# Designing an antibody Fv against a DUF2442 protein

The target is a bacterial DUF2442 domain-containing protein.

Target sequence: MNPRVKAVTPRDDYKLEITFTNGEVGLFDCSDLLSFGVFKEFQDIDYFKQARVENGTVVWPHEQDICPDTLYEDSQKIASPGHAERGSASDGQKARQRR

Starting Fv, numbered sequentially along each chain: VH: QITLKESGPTLVKPTQTLTLTCTFSGFSLSTGISLNSWIRQPPGKALEWLASIHSRDIKLYNPSLKSRLTVTKDTSKNQVVLTMTNMDPVDTATYYCARLEPDDKEYWGQGTLVTVSS VL: DIQMTQSPSSLSTSVGDRVTITCRASQDVRFILAWYQQKPGKAPKLLIYDASKLQSGVASRFSGSGSGTDFTFTISSLQPEDVATYFCQQEFAVPYTFGQGTKLEIK

A model of the two together, with the target as the first chain:
Amino acid sequence: MNPRVKAVTPRDDYKLEITFTNGEVGLFDCSDLLSFGVFKEFQDIDYFKQARVENGTVVWPHEQDICPDTLYEDSQKIASPGHAERGSASDGQKARQRR
Amino acid sequence: QITLKESGPTLVKPTQTLTLTCTFSGFSLSTGISLNSWIRQPPGKALEWLASIHSRDIKLYNPSLKSRLTVTKDTSKNQVVLTMTNMDPVDTATYYCARLEPDDKEYWGQGTLVTVSS
Amino acid sequence: DIQMTQSPSSLSTSVGDRVTITCRASQDVRFILAWYQQKPGKAPKLLIYDASKLQSGVASRFSGSGSGTDFTFTISSLQPEDVATYFCQQEFAVPYTFGQGTKLEIK
């Protein structure tokens, strides 16, 4: 079973910054959900930013939620806070495409 | 031209499991952003939404039927599949698949009548 | 569940007449409301989305208005090909729900 959501910070670009129970931080992009059904309400950015954690997942006031397995599997894992990653490329690695 | 076609049995006995397949032509299900849905209509009655599957594999189910429904997609066969368990005569209906795209383009199959009787 | 109640349930009127059908949601659905046309033996056809936006390829005599709980669908001048059943649908909350339909006939 994938880790659950511990914390969420909704961003102005329709992304969720998610801290999982295993300590990983992921970035989940909601922008391709906005055209459909229950997620159309996210087009109001002030509403989207009301995302909160409930029972290990992300929910909104009108009961939209996203499966926590989807949140974990589809989020882009990002660097830990304080990680100083300035890209001098090492031999055998193409770090520039990453940052 | 995107087309959708429902296929599966037209006669089902009570308690059996129904499997319906929606086959897409004119595009690849593995690309793009979409919401693909199953909707049914009992004879002479209102439409009832059953389930939807987003191209990112997010699934939505009618809560009154959720324990009986499974929606999946098979991108290699360009198909969306609905499974409904424990069929009953009240489930007799025309079953439609539909596809919604972000530019508000909407496509429906022609529907398939499923009769549930002994 | 959000119930969608249409009025009237049936309507018989003359070619050229203005037709008005209303749809009331039991809860606020914002603007996320569609209108469909369905002819016998055919799949529904989307006419209006987001309460008021005309679907591509749909005649301009069809229109929609409203938000929240009260919505109106209008045919400005009824044509013979408009004989059908008309449904509203909300997609604001799961389960997505449809109105019971309004059967439109020409007398």

The structures and binding outcomes described here are all computed predictions, with no affinity measurements behind them.

## VH CDR-H2 and VL CDR-L2

What does VH R56->N do to the starting design, our first reference? This replacement trades a long cation for a short, neutral amide. The start has no reliable pose, so the arginine's contacts are unknown.

Prediction: The candidate scores below the reference. It cannot be placed reliably either, so contacts offer no explanation.

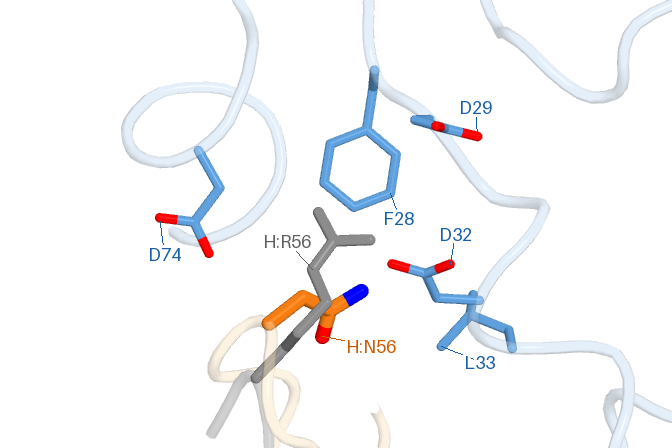
VH R56->N near target F28, D29, D32, L33 and D74, with the old side chain gray, the new one orange and target residues blue. These views use one predicted model apiece and draw its polar contacts as dashes; the text goes by what most predictions agree on, which may be fewer bonds.

How does VL D50->W fare? A small acid with no established partners becomes a large aromatic residue.

Prediction: Computed binding goes down. The pose remains uncertain, and so does the cause.

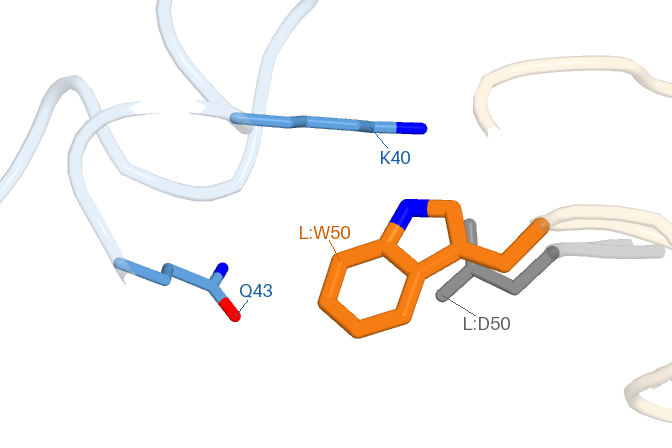
VL D50->W with target K40 and Q43.

What follows from VH H54->V? The histidine, whose contacts are also unresolved, gives way to a branched hydrocarbon.

Prediction: The calculation disfavors it, again without a dependable structure to interpret.

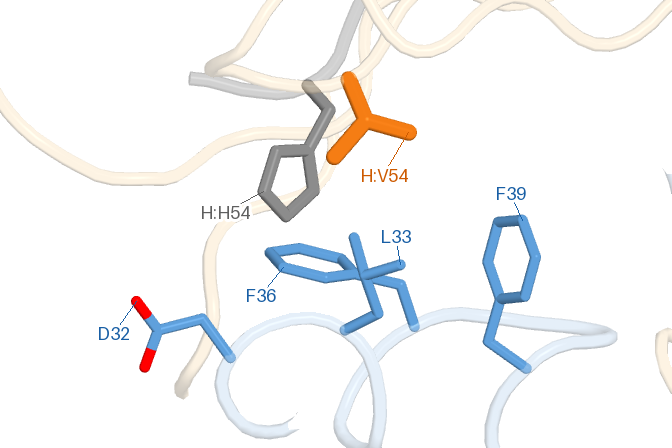
VH H54->V with target D32, L33, F36 and F39.

## VL CDR-L3

What difference does one carbon make in VL V94->L? The valine has no assignable contacts, and leucine is similarly hydrophobic but longer.

Prediction: This candidate scores far above the start and becomes the reference. The complex now has a well-defined pose, with VL L94 against target V38. The extra reach plausibly completes a hydrophobic contact that helps settle the Fv in place.

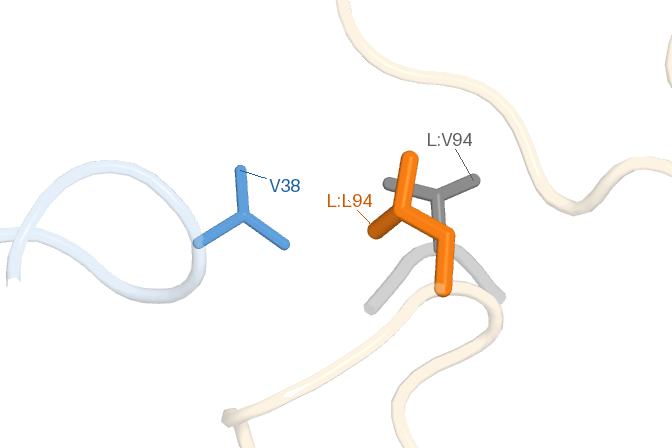
VL V94->L with target V38.

## The VH loops around target D32

With VL L94 carried forward, how does VH I33->R compare? This CDR-H1 isoleucine rests against both acidic D32 and aromatic F36 on the target.

Prediction: The predicted effect is negative. Arginine forms a salt bridge with target D32 but gives up F36, and VH H54 stops packing against D32. New contacts from VH L60 to target V38 and VL E91 to target G37 apparently do not compensate. Nonpolar contact with F36 may be worth more here than a charge pair.

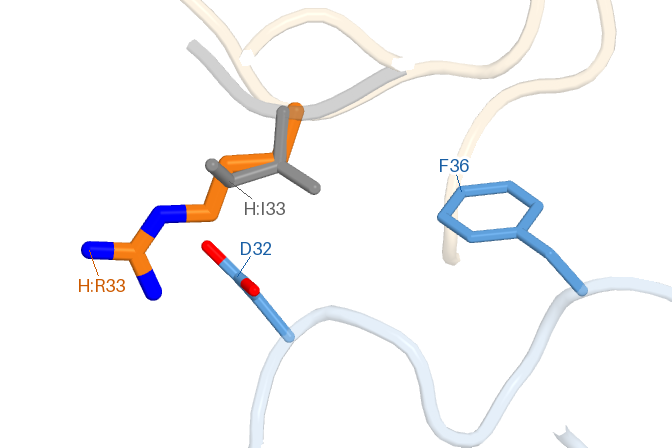
VH I33->R with target D32 and F36.

What happens with VH R56->V? In the reference, the arginine lies against target F28, hydrogen-bonds to the D29 backbone and forms salt bridges with D32 and D74.

Prediction: Computed binding drops sharply. Valine only grazes target L33, T70 and D74, probably lacking both the length and the charge that this acidic patch calls for.

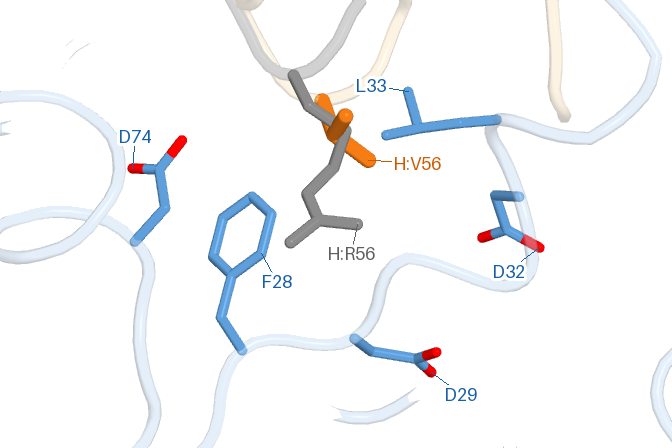
VH R56->V with target F28, D29, D32, L33 and D74.

How does exchanging rings through VH H54->F turn out? Histidine contacts target D32, L33 and F36 and hydrogen-bonds to the D32 backbone.

Prediction: The replacement is strongly disfavored. Phenylalanine meets target L33, F36 and F39, and VL E91 picks up target G37, but the interactions with D32 disappear. A polar ring able to bond to the backbone seems to matter more than added hydrophobic surface, which also fits the earlier valine result.

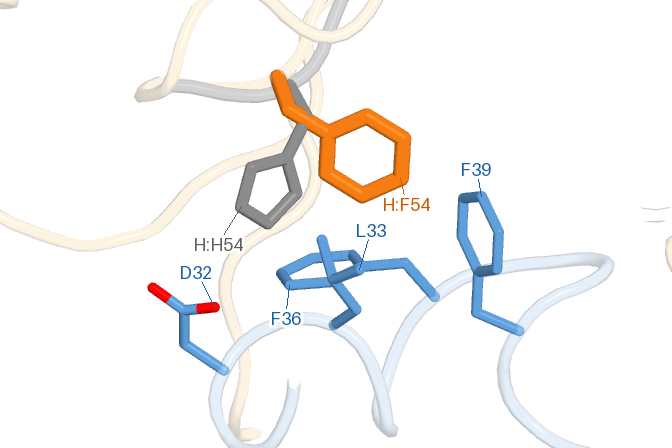
VH H54->F with target D32, L33, F36 and F39.

What about a small polar residue, as in VH R56->S? At stake again are the arginine's links to target F28, D29, D32 and D74.

Prediction: It scores below the reference. Serine makes only marginal contact with target L33, T70 and D74, although VH I58 now reaches target F28. Asparagine, valine and serine are all shorter and uncharged, suggesting that this position needs a long cation.

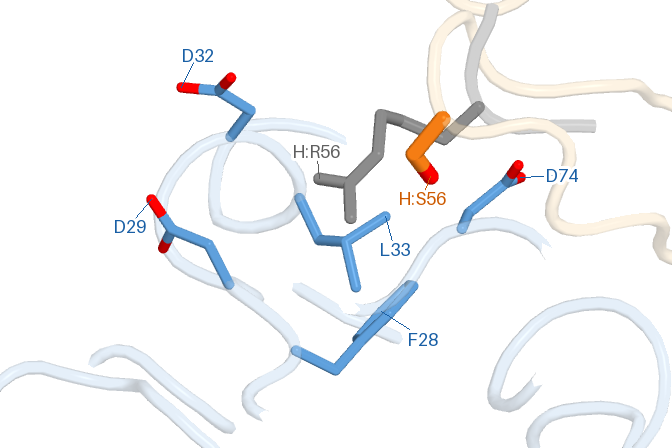
VH R56->S with target F28, D29, D32, L33 and D74.

## Around target V38, T70 and E41

How does the calculation treat VL Y96->L? This CDR-L3 tyrosine covers target G37 and V38 and hydrogen-bonds to the V38 backbone.

Prediction: Computed binding falls. Leucine merely brushes target V38, and the lost packing and hydrogen bond are the likely cost.

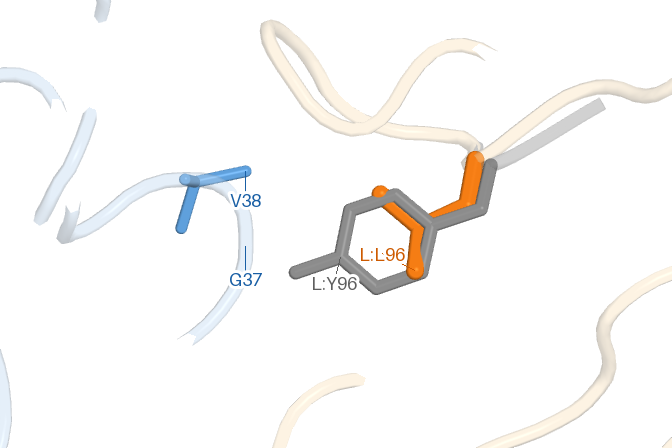
VL Y96->L with target G37 and V38.

What comes of VH D57->Y? The CDR-H2 aspartate has only a glancing contact with target T70.

Prediction: The candidate is disfavored. Despite its size, tyrosine also just skims T70, so the contacts do not explain the decline.

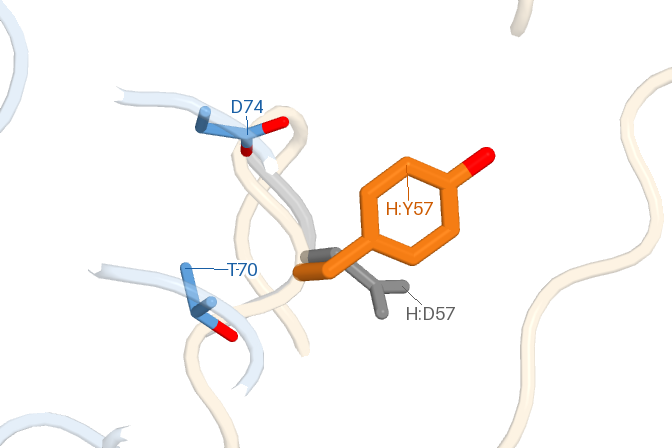
VH D57->Y with target T70 and D74.

Which way does VL F92->K move the result? The phenylalanine, in CDR-L3, sits against acidic target E41.

Prediction: Computed binding goes up, making this the new reference. Lysine keeps the E41 contact, and VL E91 gains one with target G37. A positive side chain probably suits the neighboring acid better, though no salt bridge from the lysine is modelled.

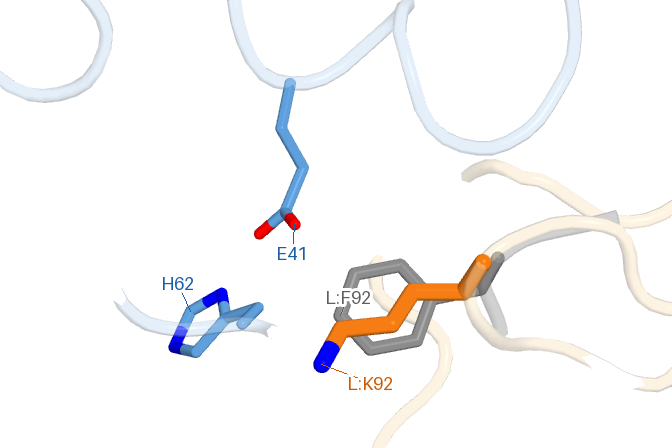
VL F92->K with target E41 and H62.

## Target F36 through F39

With VL L94 and K92 in place, what does VH I33->V do? It trims one carbon from the isoleucine touching target D32 and F36.

Prediction: The candidate scores about level with the reference, which keeps isoleucine. Valine preserves both contacts, so the extra carbon appears dispensable.

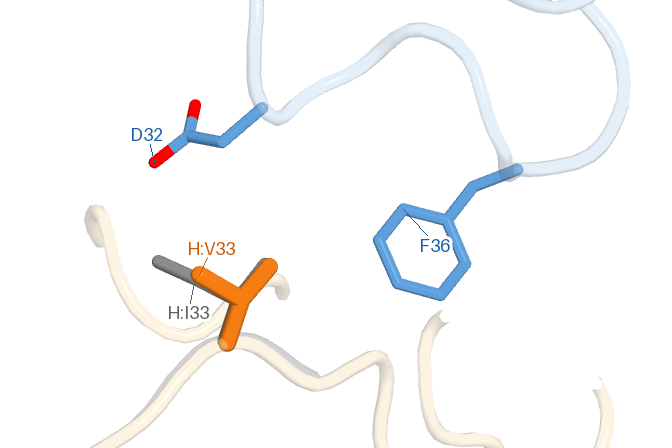
VH I33->V with target D32 and F36.

What is the effect of VL Y96->R? A flexible, charged hydrogen-bond donor replaces the tyrosine that lies over target G37 and V38 and bonds to the latter's backbone.

Prediction: The predicted effect is strongly negative. Arginine finds no stable contact with the target, perhaps because this uncharged spot offers little to hold it.

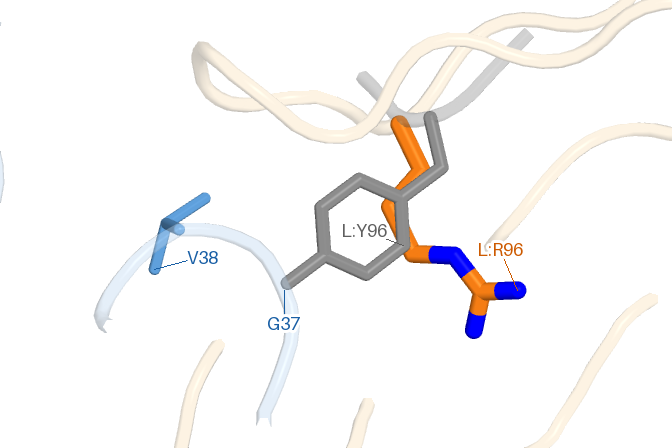
VL Y96->R with target G37 and V38.

And the subtler VL Y96->F? This keeps the ring that contacts target G37 and V38, removing only the hydroxyl that bonds to the V38 backbone.

Prediction: It scores far below the reference. Phenylalanine retains only a faint contact with V38. The hydroxyl likely anchors the ring as well as supplying a hydrogen bond, a combination that leucine and arginine also fail to reproduce.

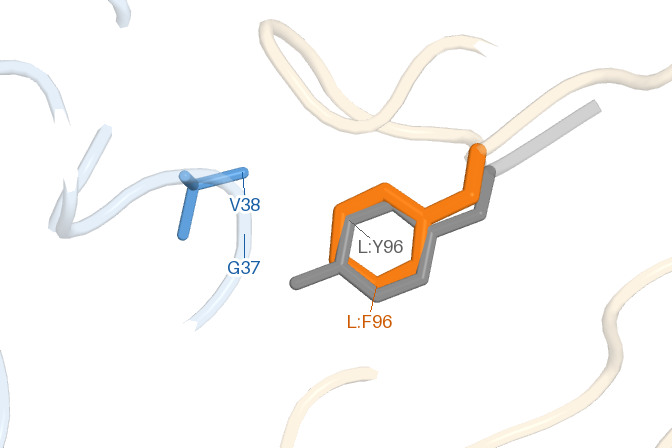
VL Y96->F with target G37 and V38.

How does VH L35->M compare? The branched CDR-H1 leucine touches target F36, while methionine is longer and more flexible.

Prediction: The calculation favors this candidate, and it becomes the reference. Methionine keeps target F36 and adds F39, suggesting that its pliable, sulfur-containing chain fits against both rings.

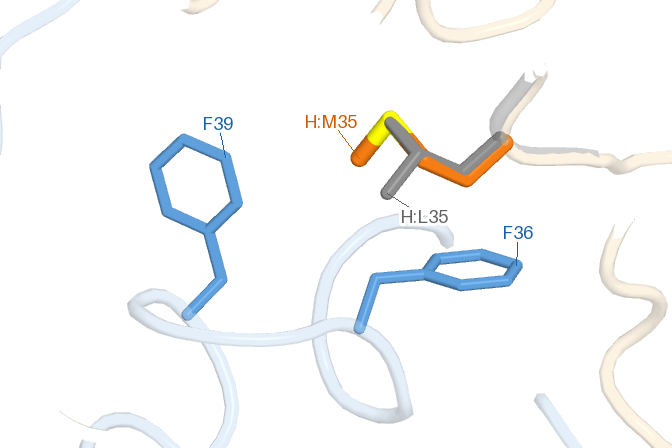
VH L35->M with target F36 and F39.

## The whole interface

The best design overall is VH L35->M + VL F92->K + VL V94->L, whose predicted binding is far above that of the start.

Final sequences: VH: QITLKESGPTLVKPTQTLTLTCTFSGFSLSTGISMNSWIRQPPGKALEWLASIHSRDIKLYNPSLKSRLTVTKDTSKNQVVLTMTNMDPVDTATYYCARLEPDDKEYWGQGTLVTVSS VL: DIQMTQSPSSLSTSVGDRVTITCRASQDVRFILAWYQQKPGKAPKLLIYDASKLQSGVASRFSGSGSGTDFTFTISSLQPEDVATYFCQQEKALPYTFGQGTKLEIK

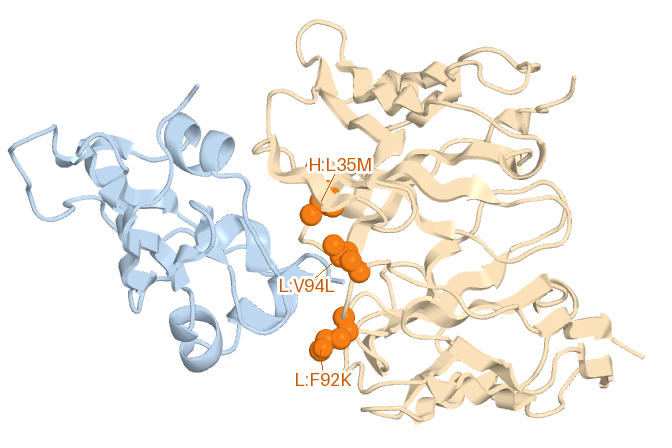
The final complex, with the target pale blue, the binder pale orange and side chains that differ from the start as orange spheres.

The predictions favor nonpolar side chains over the target's hydrophobic patch. VH I33, M35, L100 and P102 surround target F36, VH M35, I58 and L60 meet target F39, and VL L94 reaches target V38. Leucine at VL 94 brings the largest computed gain, and valine is tolerated at VH 33.

They also favor specific hydrogen bonds to the target backbone, from histidine at VH 54 to D32 and from tyrosine at VL 96 to V38. Complementary charges complete the interface: VH R56 bridges target D32 and D74, VL R30 pairs with target E41 alongside VL K92, and VL D50 pairs with target K40.

By these calculations, a designer should avoid short neutral residues at VH 56, arginine at VH 33, and the bulky aromatics tried at VL 50 and VH 57. At VH 54 and VL 96, the backbone hydrogen bonds appear worth preserving, since even a similar ring without the polar group is strongly disfavored.